# Nanobody edits at a helix and strand site on a nucleotidyltransferase domain

A phenylalanine on a helix marked one end of the site, beside a strand edge and a cluster of aspartates. The target was a nucleotidyltransferase domain-containing protein from the Patescibacteria group, and the binder was a nanobody.

Target sequence: MEIIAEQKLSVAKVAKKFKLKLILIFGSFASGKQRKGSDLDVAILGLKGISFNEEIKIAGELSLIFSKNVDISVLNTANPLLTFQASKNSILLYGNKEDFFKFKIYAFSRYNDYAPYFLMERDLNKKIINSYASR

Starting nanobody: QVQLQESGGGLVQAGGSLRLSCAASGRINGNLTLAWFRQTPGKEREFVAAIKWSDGNTLYADSVKGRLTISRGNAKNTVSLQMNVLKPDDTAVYYCAALIRRGDRLRLYWGQGTQVTVSS

Co-folded model of the target and the binder:
Amino acid sequence: MEIIAEQKLSVAKVAKKFKLKLILIFGSFASGKQRKGSDLDVAILGLKGISFNEEIKIAGELSLIFSKNVDISVLNTANPLLTFQASKNSILLYGNKEDFFKFKIYAFSRYNDYAPYFLMERDLNKKIINSYASR
Amino acid sequence: QVQLQESGGGLVQAGGSLRLSCAASGRINGNLTLAWFRQTPGKEREFVAAIKWSDGNTLYADSVKGRLTISRGNAKNTVSLQMNVLKPDDTAVYYCAALIRRGDRLRLYWGQGTQVTVSS
Repeated sequence: MEIIAEQKLSVAKVAKKFKLKLILIFGSFASGKQRKGSDLDVAILGLKGISFNEEIKIAGELSLIFSKNVDISVLNTANPLLTFQASKNSILLYGNKEDFFKFKIYAFSRYNDYAPYFLMERDLNKKIINSYASR
Repeated sequence: QVQLQESGGGLVQAGGSLRLSCAASGRINGNLTLAWFRQTPGKEREFVAAIKWSDGNTLYADSVKGRLTISRGNAKNTVSLQMNVLKPDDTAVYYCAALIRRGDRLRLYWGQGTQVTVSS
């Protein structure tokens, strides 16, 4: 996904307005597998908790910046699988690289705390991952 | 795949009233919030009001509090925006938005917009 300087400036304004630490793109737009009409998968990490009212406003502003429907995930309260998905193969839109690196470590550690469950799912997912190889 | 249809826009004199409606259709498999945003020429689109469909809880922007009222409409997945004591500053394209919560994700869909013009 190509992101122009004007969009980065506008994203930074949103981040400062709502006190966000990180804004990431993940999913199909981060991997380059997006189709026409795909939602933009966006993950946000607040310096503090993010209220639903704030989510509405953030979703609206980001949707306008990118001229796309958005799918917002709040990393402050996301489950371990979503958190790991957002850390893997994602684009840093806003935030410093050290905070992004720390988030990736957190996501990996939290995912490993679910390791017994995910080891069983991993064996099933080998088949799923192999079916994606046609991509 | 949520589709939104706005209606009720038009021209109104300052001090007058107008009622906007929006209907959401399609696959709504999550907790629905319906919202209004507005955009004036040369300005960024701004939040106006929202209502959670399930419990009727509302949220208003400070700039419209007391003059605009959002409510659930008569039909399922329909919202109304009653706009009273309208000012020329309320002139904008009003966009309905559907926000659908499933677990940790919030998806936003936009309507096409309806023009509201308030003449002095």

All structures and effects on binding were computational predictions rather than measurements. Numbering is sequential along each chain and follows no antibody scheme.

In the starting model, CDR3 residues L106 and L108 paired their backbones with target strand residues I72 and V70. Framework residues F37, F47 and W110 covered the adjacent target helix. Each design was made from the running best and compared with it, and edits were carried forward only when they ranked better.

## K52F

K52F in CDR2 ranked worse than the starting design. The lysine had no persistent contact with the target, and the variant could not be placed reliably, so the contacts did not explain the loss.

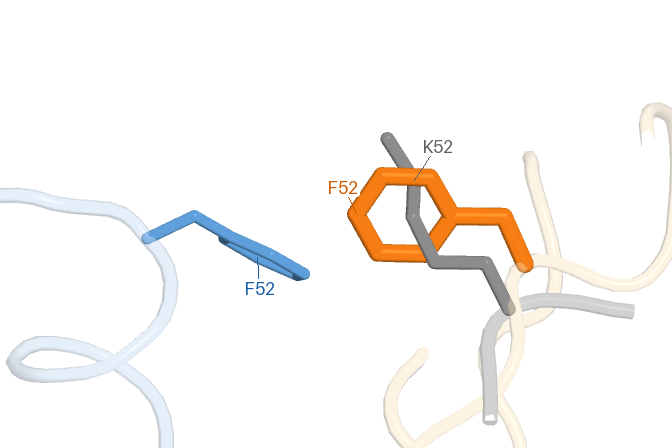
Binder edit K52F near target F52, with the old side chain gray, the new one orange and target residues blue. Each close-up shows one of several predicted models, with close polar atoms joined by dashes; the text goes by what most predictions agree on, which may be fewer bonds.

## R107S

R107S in CDR3 was computed to be favorable and became the running best. The arginine had formed salt bridges with target D39 and D71, whereas serine hydrogen-bonded to D71. Binder R101 and R105 also lost their packing against target F52 and D71, respectively. A small polar residue may fit more easily between the strand-pairing positions, even at the cost of charge pairing.

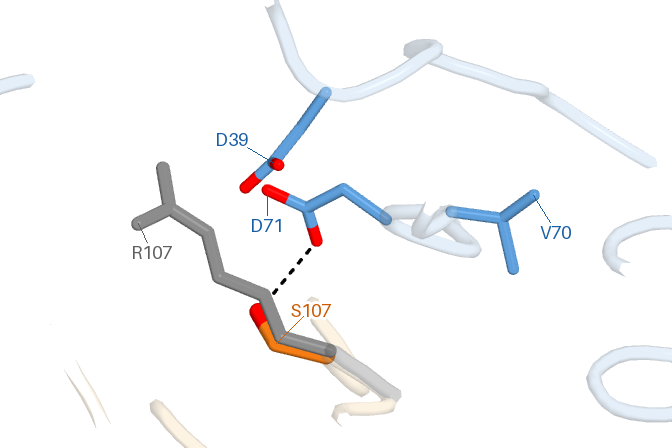
R107S with target D39, V70 and D71.

## R101K

R101K in CDR3 left the ranking essentially unchanged and was not kept. Lysine reproduced the arginine's salt bridge with E55 on the target helix, suggesting that either positive side chain could serve.

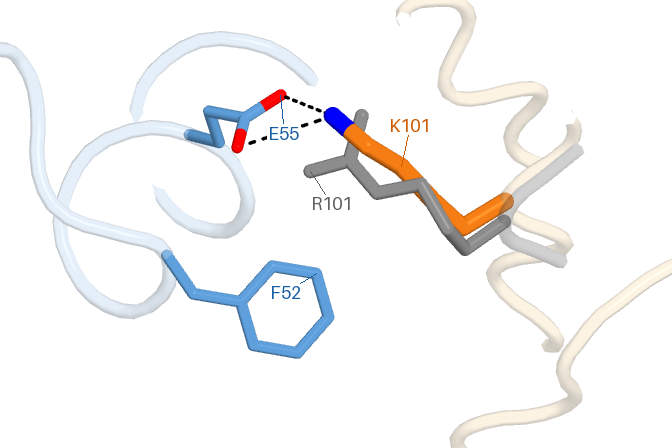
R101K beside target F52 and E55.

## R102P, L108R and Y109H

Together, the CDR3 edits R102P, L108R and Y109H ranked far worse. In the running best, R102 formed a salt bridge with target D71, L108 lay against target A59, and Y109 grazed target D39 and N69. The variant gave no dependable complex. Proline may have distorted the loop, or arginine may have been poorly suited to a nonpolar contact.

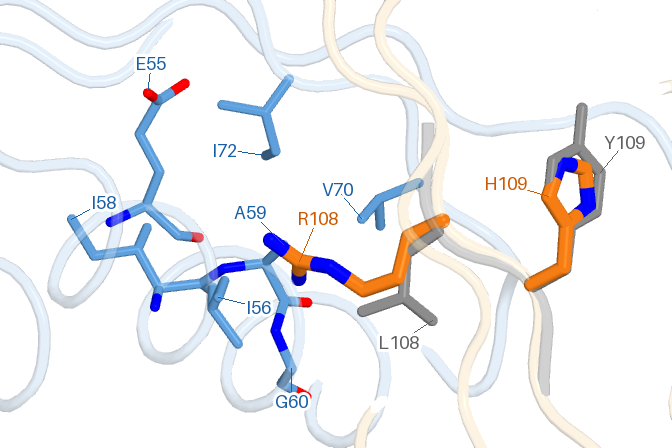
L108R and Y109H laid onto the earlier design's pose, with target residues including A59, G60 and V70.

## L108M

L108M was computed to be neutral, and leucine stayed. Methionine preserved the backbone hydrogen bond to target V70 and the contact with A59, while also reaching G60. The position appeared to accept another hydrophobic side chain without benefiting from its reach.

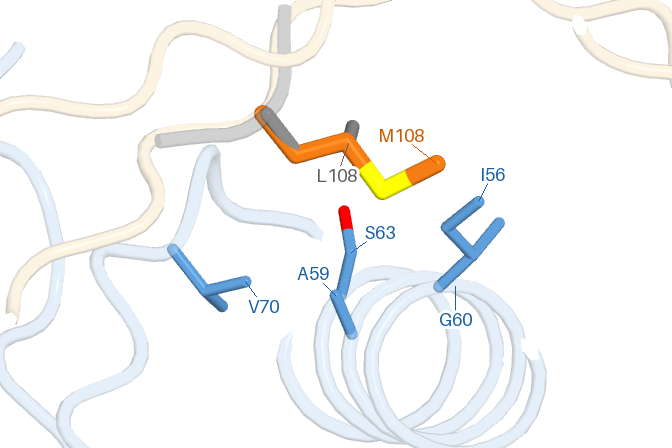
L108M among target I56, A59, G60, S63 and V70.

## R102W

The R102W design ranked worse. Tryptophan removed the charge that had paired with target D71, and its own placement was uncertain. The lost salt bridge was a plausible cause, as was the added bulk.

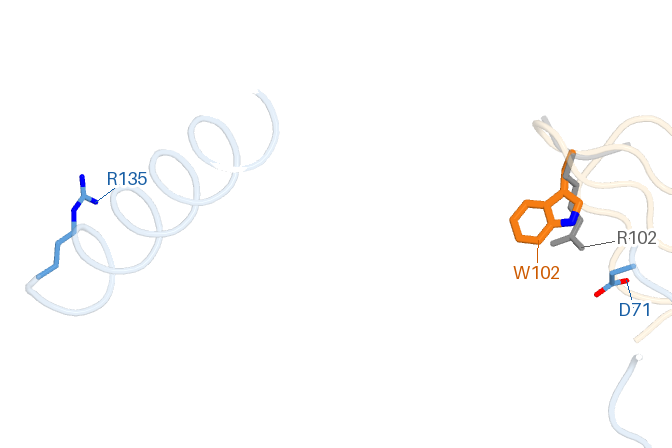
R102W with target D71 and R135.

## L59W, R102Q, R105N and L106V

Combining L59W, R102Q, R105N and L106V was computed to be strongly unfavorable. Binder L59 had rested on target N53, and L106 on target F52 and E55. Binder R102 and R105 had paired with target D71 and D41, respectively. Removing both charges beside the aspartates may have hurt, but no reliable structure emerged and the edits could not be separated.

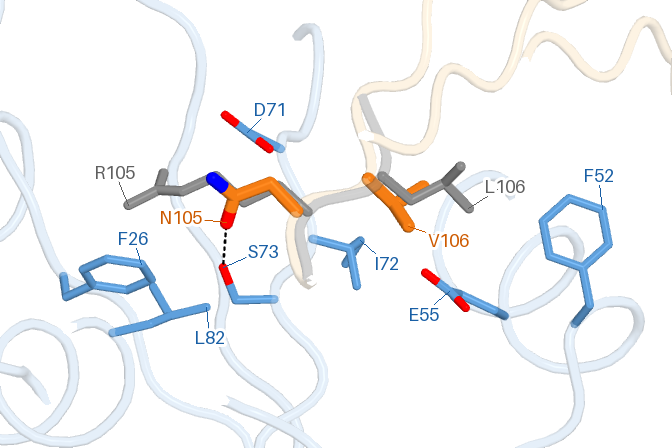
L106V and R105N with target residues including F26, F52, E55 and D71.

## A50F, R105Q and Y109N

A design carrying A50F, R105Q and Y109N ranked worse. Binder R105 had formed a salt bridge with target D41 and leaned on L82, while binder A50 and Y109 made only glancing contacts. The new arrangement was unresolved. Charge loss at 105 or crowding of target I56 by the new phenylalanine could have contributed.

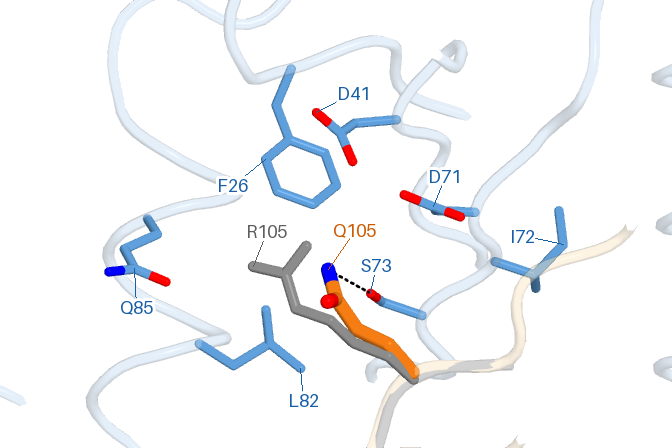
R105Q with target residues including F26, D41, D71 and L82.

## A50P, L99I and L108E

The set A50P, L99I and L108E ranked far worse. Binder L99 had touched target I56, with A50 at the fringe of that contact, and L108 had covered target A59. The variant could not be positioned with confidence. Glutamate would be costly to bury against the helix, and proline could have disturbed the nanobody's own strand.

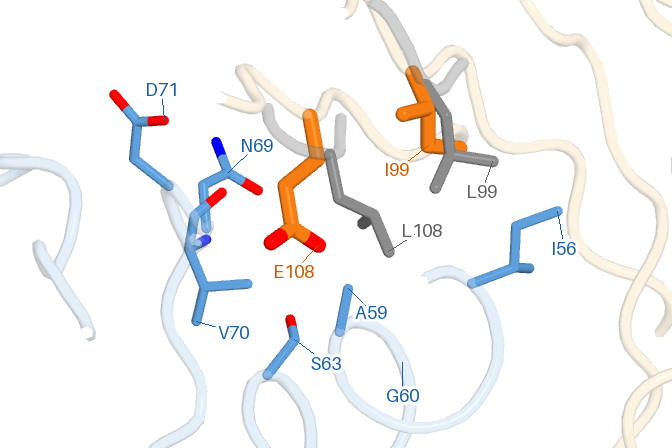
L108E and L99I superimposed on the earlier design's pose, with target residues including I56, A59 and V70.

## R102K, R105Y and Y109H

R102K, R105Y and Y109H were jointly computed to be unfavorable. Lysine retained the charge that had faced target D71, but tyrosine could not replace the salt bridge to target D41. This fitted a need for positive charge at 105, although the accompanying edits and an uncertain complex left the cause open.

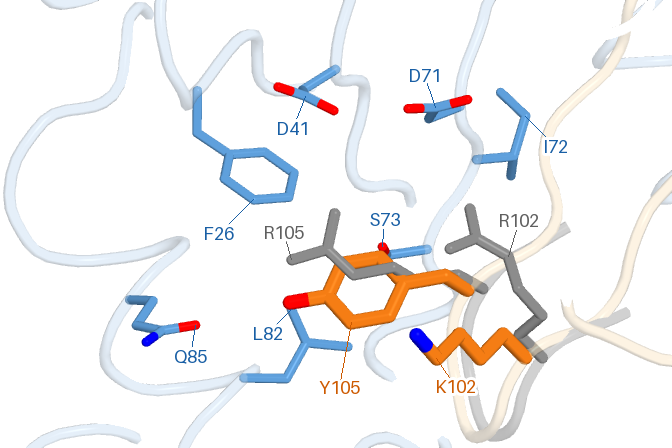
R105Y and R102K with target residues including D41, D71 and L82.

## L99Y

L99Y in CDR3 ranked better and joined R107S in the running best. Like leucine, tyrosine packed against target I56, but it also hydrogen-bonded to that residue's backbone. Binder L108 gained packing against target V70. The ring probably preserved the nonpolar contact while bringing a hydroxyl within reach of the helix backbone.

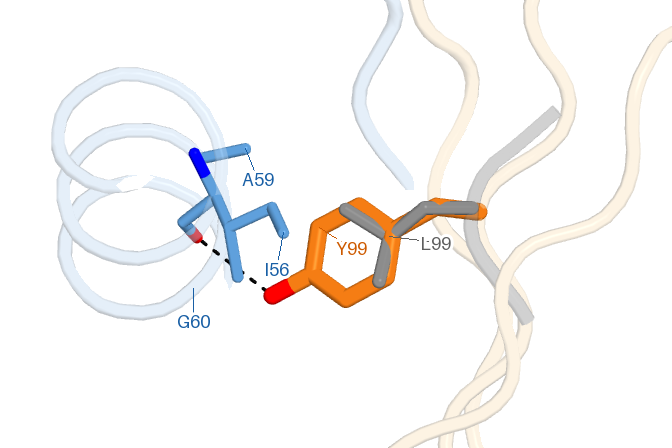
L99Y beside target I56, A59 and G60.

## L108I

L108I ranked about level with the running best and was not adopted. Isoleucine made the same contacts with target A59 and V70, including the backbone hydrogen bond, so its different branching seemed to be tolerated.

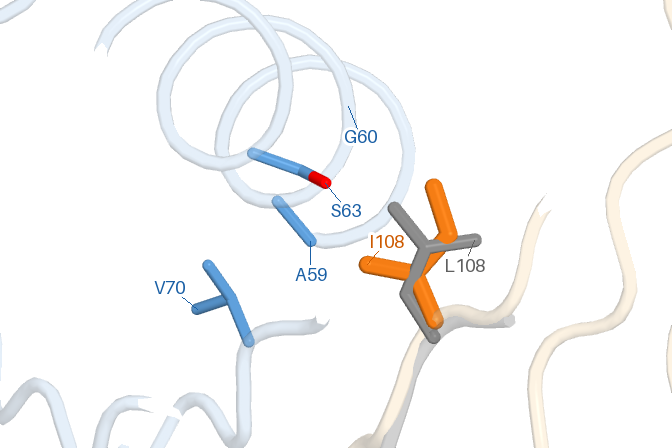
L108I with target A59, G60, S63 and V70.

## W53M, D104E and R105K

W53M, D104E and R105K were computed to be favorable together, and all were carried forward. Binder E104 kept the aspartate's hydrogen bonds to target N79 and its contacts with A78 and L82, and the longer chain added packing against N79. K105 maintained the salt bridge to target D41 and lay against D71.

Binder position 53 had no lasting target contact before or after, and framework F47 lost its contact with target I56. A closer fit to the target loop may have helped, but no edit was isolated.

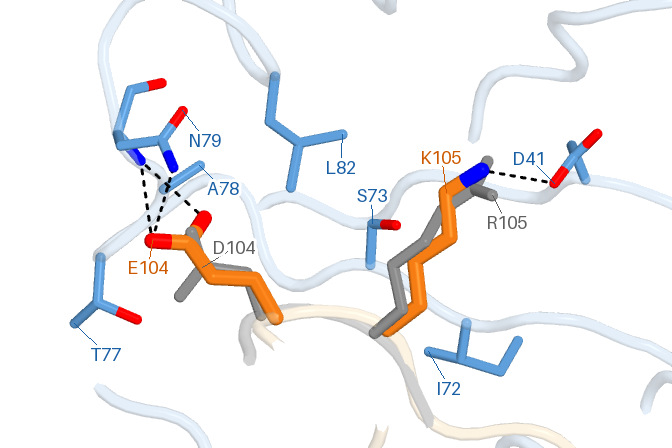
D104E and R105K with target residues including D41, A78, N79 and L82.

## T33S, Y99H, K105Q and L106V

With T33S, Y99H, K105Q and L106V, the design ranked far worse. Binder T33 had only brushed the helix, but Y99 had hydrogen-bonded to target I56, K105 had paired with D41, and L106 had packed against E55. No trustworthy model showed what replaced these contacts. Neutralizing 105 and shortening 99 and 106 were all plausible liabilities.

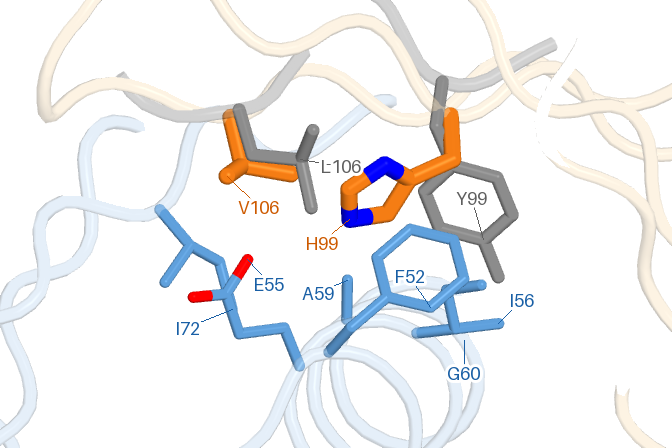
L106V and Y99H with target residues including F52, E55, I56 and I72.

## L108I in the E104 and K105 background

L108I was again computed to be neutral and was set aside. Contacts with target A59 and V70 persisted. Binder Y109 gained packing against target N69, and W110 against target G60, without an evident effect on rank.

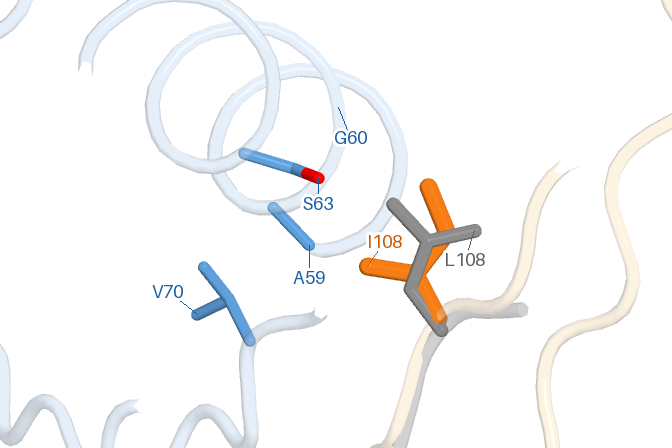
L108I among target A59, G60, S63 and V70.

## A50L

A50L in CDR2 ranked worse. Alanine had no consistent target contact in the running best, whereas leucine reached target I56. The new contact did not account for the decline, though the larger side chain may have crowded the surface that received the helix.

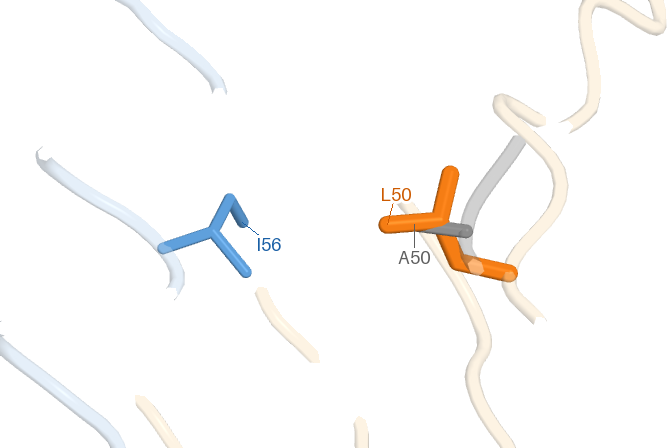
A50L next to target I56.

## T33A, N57S, L59P and L108I

The combination of T33A, N57S, L59P and L108I ranked better and became the running best. In CDR1, A33 packed against target F52, which threonine had only skimmed. In CDR2, position 57 still made no regular contact, and P59 took over leucine's contact with target N53. I108 preserved the strand pairing, and W110 gained contact with target G60. Since L108I alone had been neutral, the gain probably involved the other edits, perhaps through a closer approach to target F52.

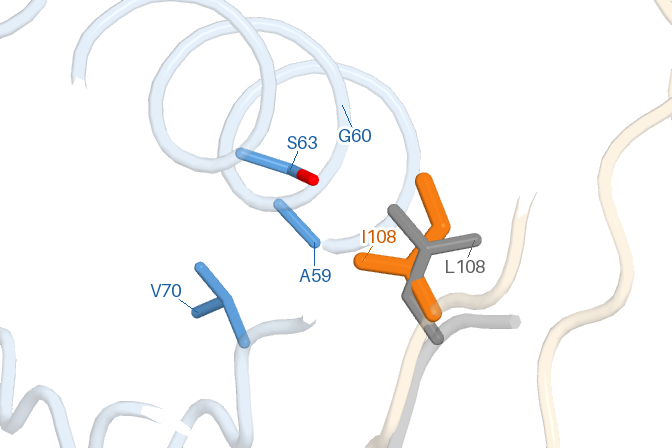
L108I shown with target A59, G60, S63 and V70.

## N31L, L32A and P59L

N31L, L32A and P59L were computed to be favorable as a group and were kept. Binder A32 contacted target F52, which the larger leucine had not steadily done, while position 31 remained without a stable partner. The restored L59 touched target K57 as well as N53. Binder K52 gained a hydrogen bond to target N53, and W110 gained packing against target S63. A smaller CDR1 side chain may have let the helix settle closer, although the individual contributions were unresolved.

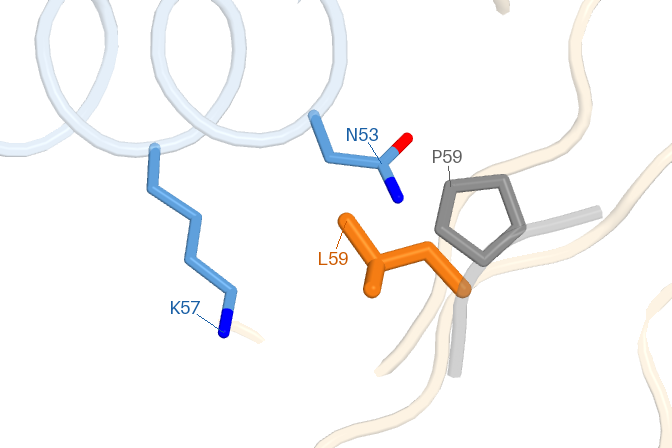
P59L with target N53 and K57.

## The final design

This last design was the best overall and ranked far better than the start, with a confidently predicted interface. It carried N31L, L32A, T33A, W53M, N57S, L99Y, D104E, R105K, R107S and L108I.

Final nanobody: QVQLQESGGGLVQAGGSLRLSCAASGRINGLAALAWFRQTPGKEREFVAAIKMSDGSTLYADSVKGRLTISRGNAKNTVSLQMNVLKPDDTAVYYCAAYIRRGEKLSIYWGQGTQVTVSS

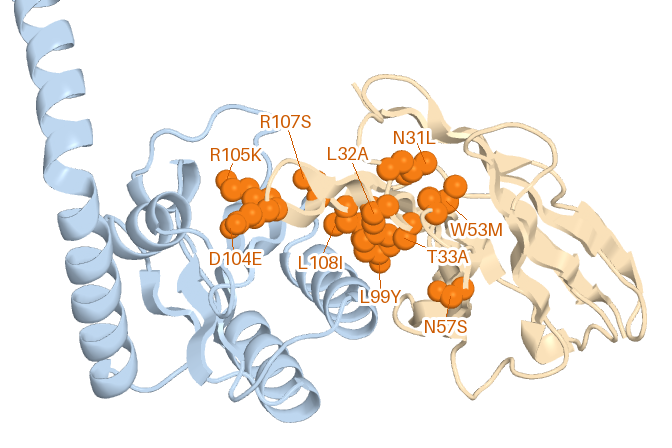
The final complex, with the target pale blue, the binder pale orange and side chains that differ from the start as orange spheres.

## What the predictions favored

Along the target strand, the predictions favored backbone pairing through hydrophobic binder residues 106 and 108, with serine preferred to arginine between them. Leucine, isoleucine and methionine ranked alike at 108. Arginine or lysine served at binder 101 and 105, opposite target E55 and D41, and an acidic residue at 104 hydrogen-bonded to target N79.

Along the helix, they favored tyrosine at binder 99 against target I56, with framework F37, F47 and W110 covering the neighboring surface. The best design placed alanines at binder 32 and 33 against target F52, and binder K52 and L59 against target N53. Of the retained edits, only R107S and L99Y were shown to be favorable on their own.

The predictions disfavored phenylalanine at binder 52, tryptophan at 102 and leucine at 50. Designs with a charge at 108, a neutral residue at 105 or valine at 106 also ranked worse, although those edits were only tested alongside others.